Substitutions in a minibinder against cysteine dioxygenase

The target is cysteine dioxygenase from unclassified Betaproteobacteria.

Target sequence: MNPIHPDLAPLARIAKTFSREFRTTGKVTDLGSVLREAVGEKRGWLRAEHRVGDPERYMRHLVYVDPDDDFVITAITWLPEQQSPVHGHYVWCAYGIAEGELTEEQFRAPGALLEPLGTKVLRAGEIADLDLGGPIYHRVSNRSSRPLVSLHVYGVAADRLTTGINRLYAEA

Starting binder sequence: ERRYRPVDRDKAEYSEQFRIPSPNGNVLYRRFIRNPDGGARWEFRFRDPDEDEYEEIEVEAESDEAAARSFRRYLRAFRRRDR

Modelled complex:
């Protein structure tokens, strides 16, 4: 396991506390704050390798794995026109934009089916709404002409990263 | 207006892929693909940093937990081979 970059240490500490202890309003606010710093003023962790994408689909880079398997931190590279599926999450998660801009299509679930709610654009230094138990449903995409790097924290064990995060939805 | 229905977790043909740093510089991808007939497989892609070609290994597994254990075993074996 590689040591954590100093600029990510506050994010990892707060994510650990959030994973292990009672979630309170103060803990939620702290998570957003440290995430915003990590994609804003404290981006020393962002290296050339995190800008390497995959032309076939978005690429997740494993940045930090909690030794107790409470959470992981990933960077995701989205080349132009790449997008996620429409999805919710099995675990809590938070993300922000370290470089470039991301389009987030939002959905609501008034019943069994998801339907469109709205669209946002998030730019470098901004974070998305946190999915901390109140469900977030979305599809995210890079609709710009430049690579995009987002930073994510997921409340998942490392051996569940492939299928334990996104709850997929398909067009009805 | 388009609507979306949940995909059965056990029948999804989608998984995440990851680039995992290696101490000796090897790049490792991990990917899970569920077959339409009910089976599942993991695809692992490996290469030395100095080469363009990837090696691929497919492993069938009966559950996400079994696949994850297999991934960890292959990663350990792969790193030992590069010593």
């Amino acid at each position: 396991m590689n040591p954590i970059h100093p600029d990510l240490a506050p994010l990892a500490r707060i994510a650990k506390t959030f994973s292990r202890e009672f979630r309170t309003t103060g803990k939620v606010t702290d998570l957003g704050s440290v995430l915003r710093e990590a994609v804003g003023e404290k981006r020393g962790w962002l290296r050339a390798e995190h800008r390497v994408g995959d032309p076939e689909r978005y690429m997740r880079h494993l940045v930090y794995v909690d030794p107790d398997d409470d959470f992981v931190i990933t960077a995701i590279t989205w080349l132009p026109e790449q997008q996620s599926p429409v999805h919710g999450h099995y675990v809590w998660c938070a993300y922000g934009i370290a470089e470039g801009e991301l389009t987030e299509e939002q959905f609501r679930a008034p019943g069994a089916l998801l339907e469109p709610l709205g669209t946002k654009v998030l730019r470098a230094g901004e974070i998305a709404d946190l999915d901390l138990g109140g469900p977030i449903y979305h599809r995210v995409s890079n609709r710009s002409s430049r690579p995009l790097v987002s930073l994510h924290v997921y409340g998942v064990a490392a051996d569940r990263l492939t299928t334990g995060i996104n709850r997929l939805y398909a067009e009805a | 207006e388009r609507r979306y229905r949940p995909v059965d977790r056990d029948k999804a043909e989608y998984s995440e892929q990851f680039r995992i740093p290696s101490p000796n510089g090897n790049v490792l991808y991990r990917r899970f693909i569920r077959n339409p007939d009910g089976g599942a497989r993991w695809e692992f892609r490996f290469r030395d940093p100095d080469e363009d070609e990837y090696e691929e290994i497919e492993v069938e597994a009966e559950s996400d937990e079994a696949a994850a254990r297999s991934f960890r075993r292959y990663l350990r074996a792969f790193r030992r081979r590069d010593r």

All structures and outcomes here come from computational prediction, and none has been measured at the bench.

The first variant puts R2T+F18M+A68V into the binder, and the predicted effect is neutral. T2, in the N-terminal loop, still lies against target E171 but cannot make the arginine's salt bridge. On the second strand, M18 keeps the phenylalanine's contacts with target R60 and L161 and trades T162 for L62. V68, in the helix, loses steady contact with target D159. These contacts appear dispensable, unless the changes offset one another. The starting sequence remains the working design.

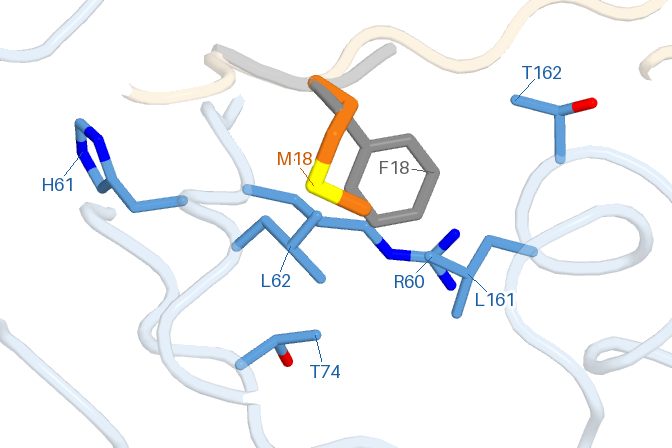
Binder F18M near target R60, L62, L161 and T162, with the old side chain in gray, the new one in orange and target residues in blue. Each close-up shows one of several predicted models, with close polar atoms joined by dashes; the text counts only contacts that most of the models share.

R3Y+Q17Y+R19D is predicted to be harmful, and the model cannot place the binder with confidence. In the working design, R3 rests against target L113 and E115, Q17 hydrogen-bonds to target D54, and R19 lies along target M59 and H61 while its backbone pairs with R60 and L62. A short, negative aspartate is probably a poor stand-in for that long arginine, but either tyrosine could also be responsible.

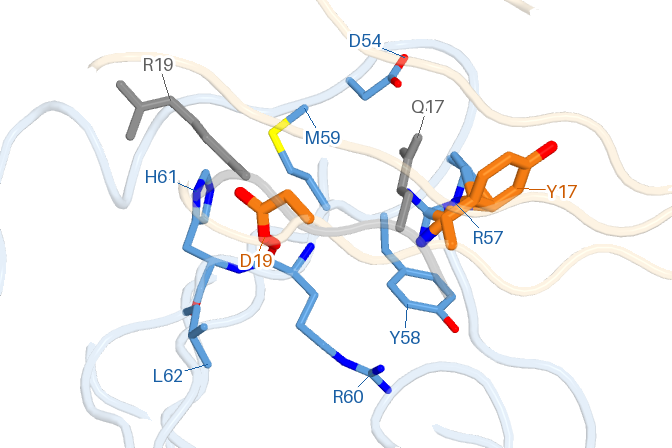
Binder R19D and Q17Y beside target D54 and the stretch from R57 to L62.

For V7K+E16F+R31K the predicted effect is negative, with no reliable binding geometry. V7 had hydrophobic contacts along target L168 to A170, and R31 only grazed target E56. E16 has the most to lose: its carboxylate forms salt bridges with target R57 and R60 and hydrogen bonds with Y58 and N166. Phenylalanine can do none of this, which makes it the leading suspect.

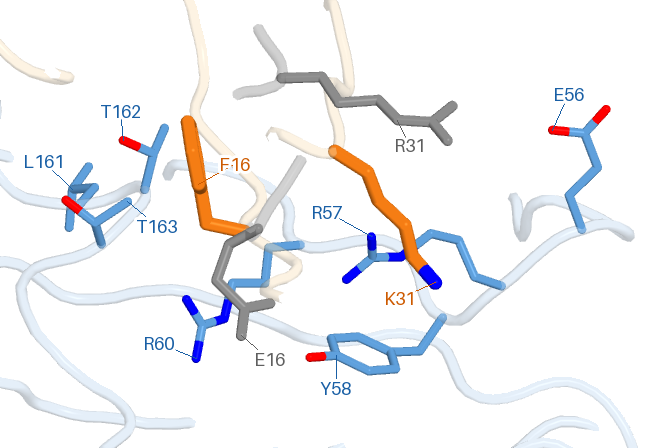
Binder E16F and R31K near target E56, R57, Y58 and R60, with the variant superimposed on the earlier design's pose.

E1A+Y4L is predicted to be harmful and leaves the binder's placement uncertain. E1 only brushes target P116, whereas Y4, on the first strand, nestles among target V86, F107, L114, A170 and E171. Leucine keeps the hydrophobic character but lacks the reach and flat face of the ring, so I would infer that it underfills this site.

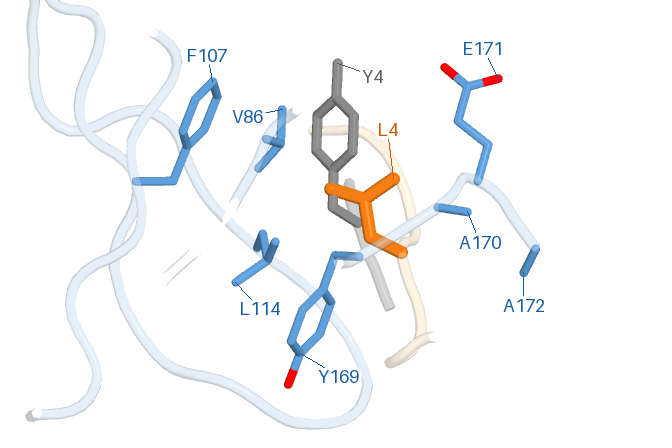
Binder Y4L among target V86, F107, L114, A170 and E171.

With S15I+F18V+W42Y, the predicted effect is positive. I15 keeps the serine's backbone hydrogen bond to target R57 and now also leans against that residue. V18 retains target R60 but gives up L161 and T162, and Y42, on the fourth strand, has only a faint version of the tryptophan's contact with T162. Binder R19 gains a salt bridge to target E49. Isoleucine and valine both favor strand conformations and may steady the edge that pairs with the target, although their contributions cannot be separated. This becomes the working design.

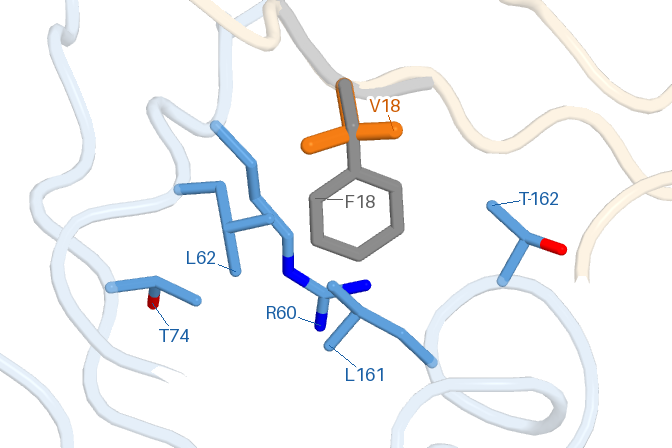
Binder F18V near target R60, L62, L161 and T162.

Y14H+Q17Y+R72Y has a negative predicted effect. H14 still touches target L168, as the tyrosine did. Y17 spreads over target D54, R57 and M59 and makes a backbone bond with R60, but the glutamine's hydrogen bonds to D54 and the Y58 backbone are gone. In the helix, Y72 stays against target D159 without the salt bridge. Exchanging these polar bonds for aromatic contact plausibly accounts for the loss.

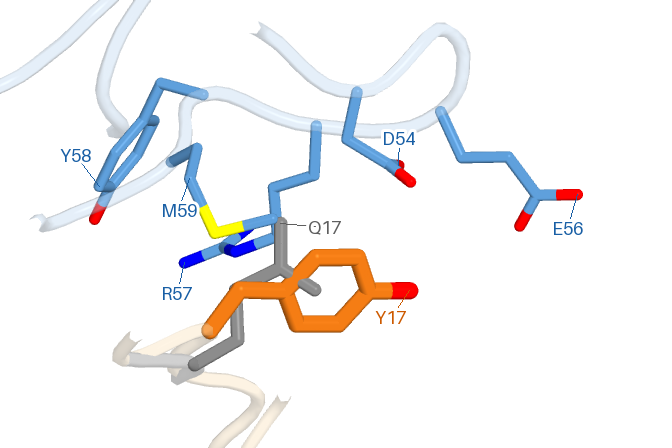
Binder Q17Y beside target D54, R57, Y58 and M59.

The predicted effect of P21A+F32P+R72F is strongly negative, and no convincing complex emerges. P21 was only lightly engaged with target E49 and L62, while F32 lay against target T163. Proline at 32 removes a backbone NH from the third strand and could disrupt the binder's own sheet. F72 also forfeits the charge that paired with target D159.

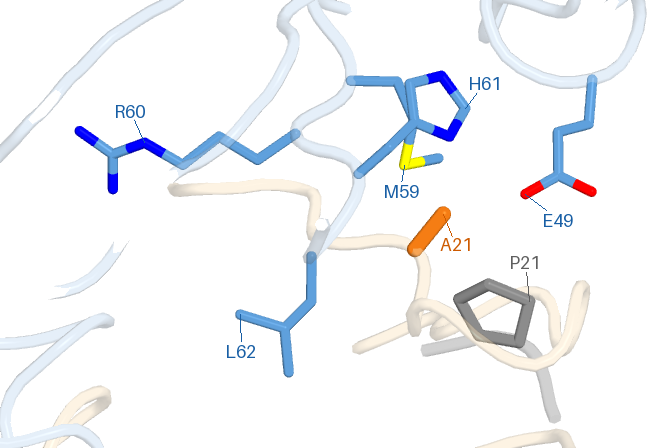
Binder P21A near target E49 and L62, with the variant overlaid on the earlier design's pose.

P6F+E16L+R19I is predicted to be very harmful, leaving no trustworthy pose to inspect. P6 had rested on target Y169. The other substitutions remove the charges that paired binder E16 with target R57 and R60, and binder R19 with target E49. Hydrophobic replacements would leave those target charges without their partners, a likely cost however well they fit.

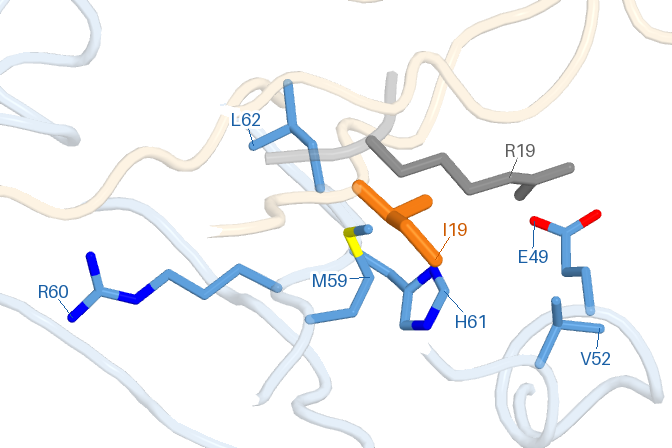
Binder R19I near target E49, V52, M59 and H61, with the variant overlaid on the earlier design's pose.

For R2K+R9S+E16K, the predicted effect is strongly negative and the docking is uncertain. K2 preserves the charge that faced target E171. Serine is probably too short to reproduce the reach of R9 to target Y90 and the T163 backbone. The most obvious problem is K16, which would bring a positive charge up to target R57 and R60.

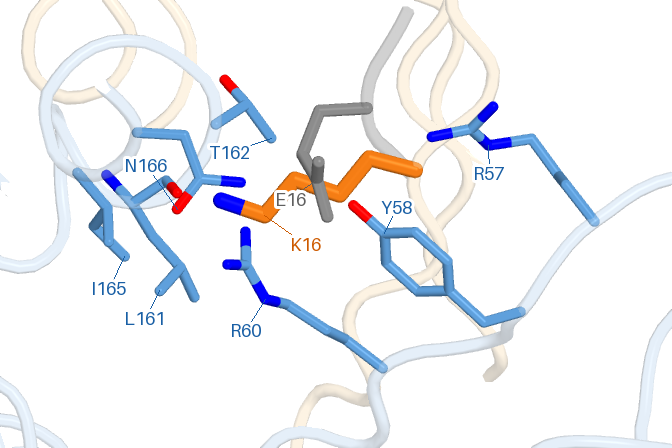
Binder E16K facing target R57, Y58 and R60, with the variant superimposed on the earlier design's pose.

F32M+Y42L is predicted to be harmless. F32 touched target T163 and Y42 skimmed T162, and neither replacement holds a steady contact with the target. Binder Y4 also loses its side-on contact with target L114. The aromatic rings at 32 and 42 seem unnecessary here, but replacing them brings no gain, so the working design stands.

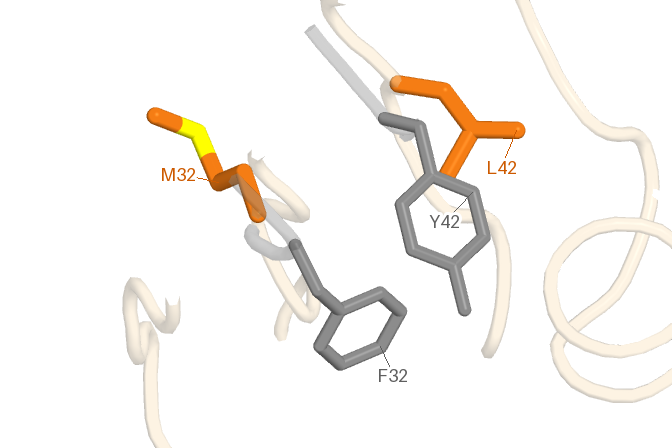
Binder F32M and Y42L, with the old binder overlaid on the new pose and no target residue near enough to be drawn.

R31E+F32L gives a negative predicted effect. In the working design R31 forms a salt bridge with target E56, while E31 carries the same charge as that partner and makes no steady contact. L32 lets go of target T163, but so did methionine without evident cost. That points toward the charge reversal, although leucine could have an effect of its own within the sheet.

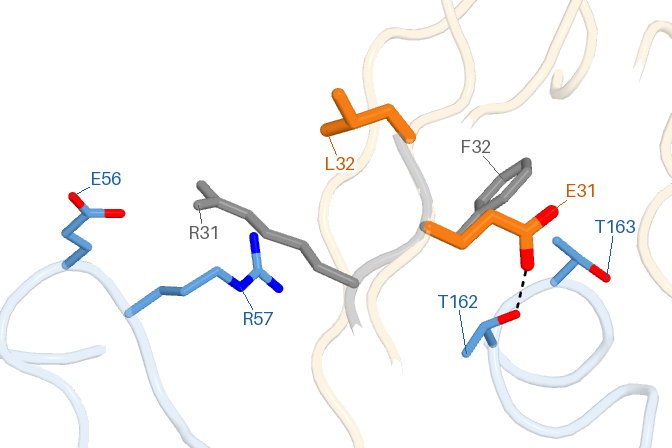
Binder R31E and F32L near target E56, R57, T162 and T163.

R5E+I15Q+I20L is predicted to be harmful. E5 keeps the arginine's backbone bond to target A170 and its contact with A172, so the contacts show no fault there. Q15 retains the backbone bond to target R57 but no longer leans on it, and L20 has a more tenuous hold on target L62 than isoleucine had. Helix residues F71 and R72 also lose some contact with target D159. Removing two beta-branched residues may loosen the second strand.

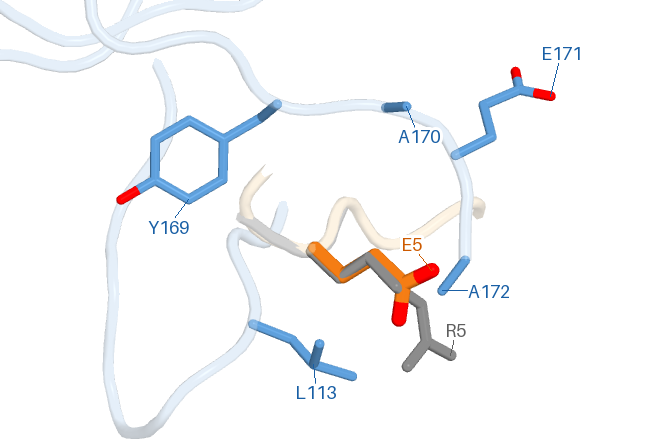
Binder R5E beside target L113 and the stretch from Y169 to A172.

With R9Q+Y42Q, the predicted effect is strongly positive. R9 reached toward target Y90 and the T163 backbone; Q9 instead lies along target R167 and L168 and hydrogen-bonds to the L168 backbone, while binder V7 loses its own bond to that residue. Q42 makes no steady target contact, and helix residues D64 and A68 pick up target T163 and R160, respectively. A neutral amide may suit this arginine-rich surface better than another positive charge, and a smaller residue at 42 may let the helix settle. Neither substitution is tested alone, and both enter the working design.

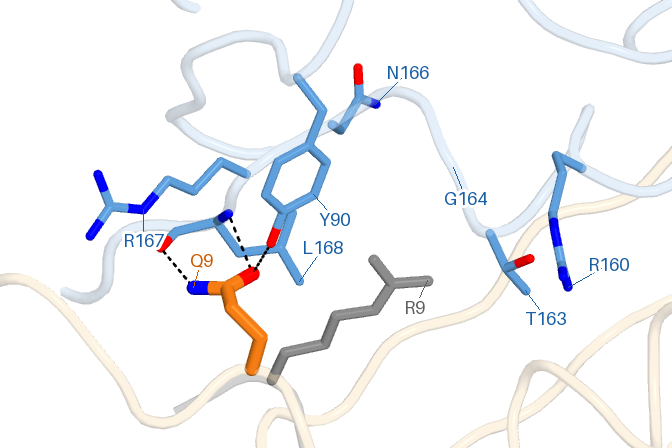
Binder R9Q near target Y90, T163, R167 and L168.

E1K+E16W has a strongly negative predicted effect. K1 merely grazes target P116, where E1 had no steady contact. W16 fits against target R60, L161, T162 and N166, but the salt bridge to R60 and the hydrogen bond to Y58 disappear. Phenylalanine, leucine, lysine and tryptophan at 16 have now all appeared in unfavorable variants. Each came with other changes, but the pattern suggests that bulk cannot replace the carboxylate.

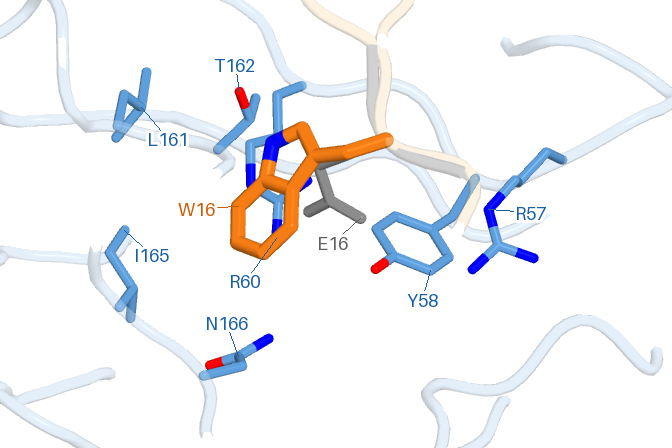
Binder E16W near target R60, L161, T162 and N166.

R3H+P6T+E13K is predicted to be harmful. R3 lay against target L113, formed a salt bridge with E115 and bonded to the A172 backbone; H3 manages only a glancing contact with target L114. T6 loses the proline's contact with target Y169, and K13 swaps a marginal contact with target L168 for one with R57. Binder Y4, though unchanged, comes away from target V86, A170 and E171, suggesting that its neighbors help hold the ring in place.

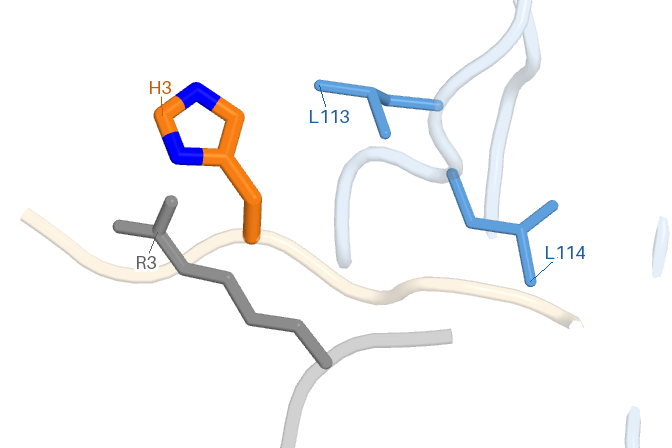
Binder R3H near target L113 and L114, with the old binder overlaid on the new pose.

For V7A+Q17N+P21V, the predicted effect is positive. A7 restores the backbone bond to target L168 and touches Y169 in place of A170. The shorter N17 loses the bond to the target Y58 backbone but keeps those to D54, R57 and R60. V21 sits against target E49, which proline only skimmed, and valine generally suits a strand better. Binder R5 gains a bond to the target E171 backbone, while E16 loses its bond to target Y58. A better fit along both pairing strands is a reasonable reading, and all three substitutions join the working design.

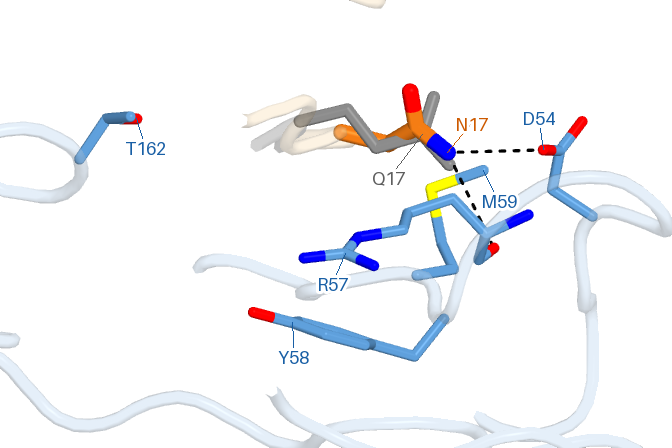
Binder Q17N beside target D54, R57, Y58 and M59.

The predicted effect of R2K+D8E+Q9P is negative. K2 preserves the salt bridge to target E171, and neither D8 nor E8 engages the target steadily. P9 gives up the glutamine's contacts with target R167 and L168, including the hydrogen bond, for a light touch on Y90. Proline cannot donate a hydrogen bond and restricts the loop, making it the likeliest cause.

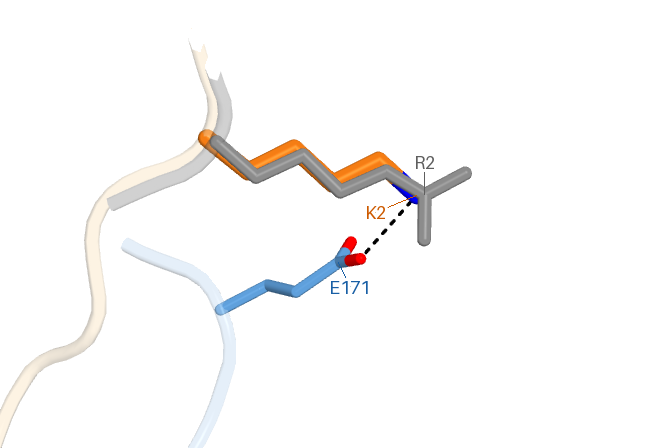
Binder R2K next to target E171.

R2K+V27I is predicted to be harmless. K2 again pairs with target E171 and avoids the arginine's close approach to the like charge of target R139, with no evident benefit. Position 27, on the third strand, has no steady target contact as valine or isoleucine. Binder R31 loses a salt bridge to target D54 without apparent cost. This tolerance of K2 supports blaming the other substitutions in the earlier variants that contained it. The working design is unchanged.

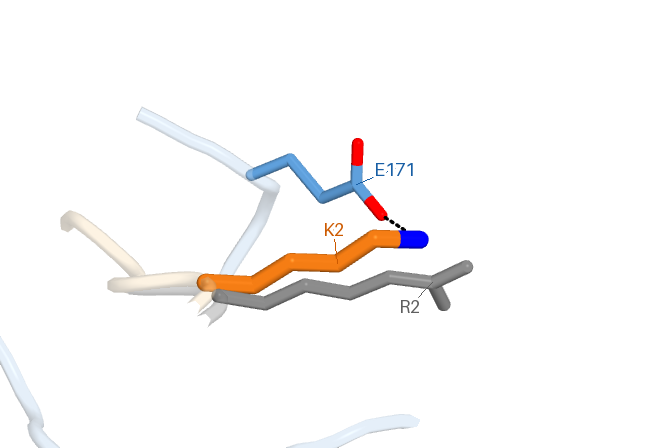
Binder R2K alongside target E171.

The best design overall carries V7A+R9Q+S15I+Q17N+F18V+P21V+W42Q. It is predicted to be far better than the starting binder, and its interface is modelled with confidence.

Final binder sequence: ERRYRPADQDKAEYIENVRIVSPNGNVLYRRFIRNPDGGARQEFRFRDPDEDEYEEIEVEAESDEAAARSFRRYLRAFRRRDR

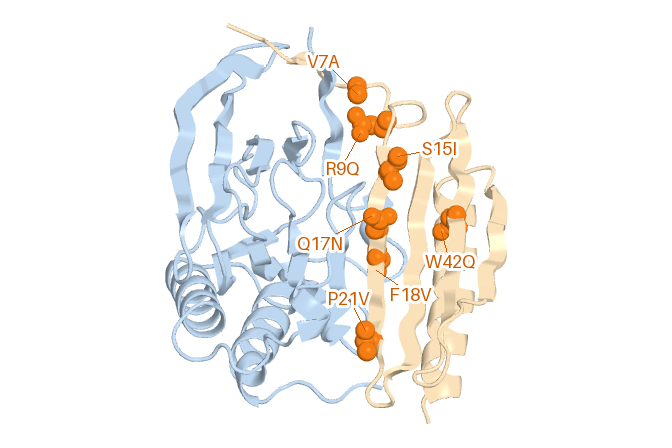
The whole final complex, with the target in pale blue, the binder in pale orange and side chains that differ from the start as orange spheres.

The predictions favor a binder that pairs its backbone with two stretches of the target, L168 to A170 and R57 to L62. Along the first, they favor the aromatic Y4 against target V86, F107 and L114, supported by R3 and P6, with a small residue at 7 and a neutral hydrogen-bonding glutamine at 9. Along the second, they favor an acid at 16 facing target R60, a small amide at 17 for target D54, a long arginine at 19 across target M59 and H61, and beta-branched residues at 15, 18, 20 and 21. Positive charges at binder 31 and 72 complement target E56 and D159, respectively.

Binder position 2 seems tolerant, and large aromatics at 18, 32 and 42 appear unnecessary. The changes to avoid are hydrophobic or positive residues at 16, tyrosine at 17, loss of the ring at 4, loss of positive charge at 3, 19, 31 or 72, and proline at 9 or 32. Every substitution was tried in combination, so these preferences are inferences, with the most consistent support for keeping E16.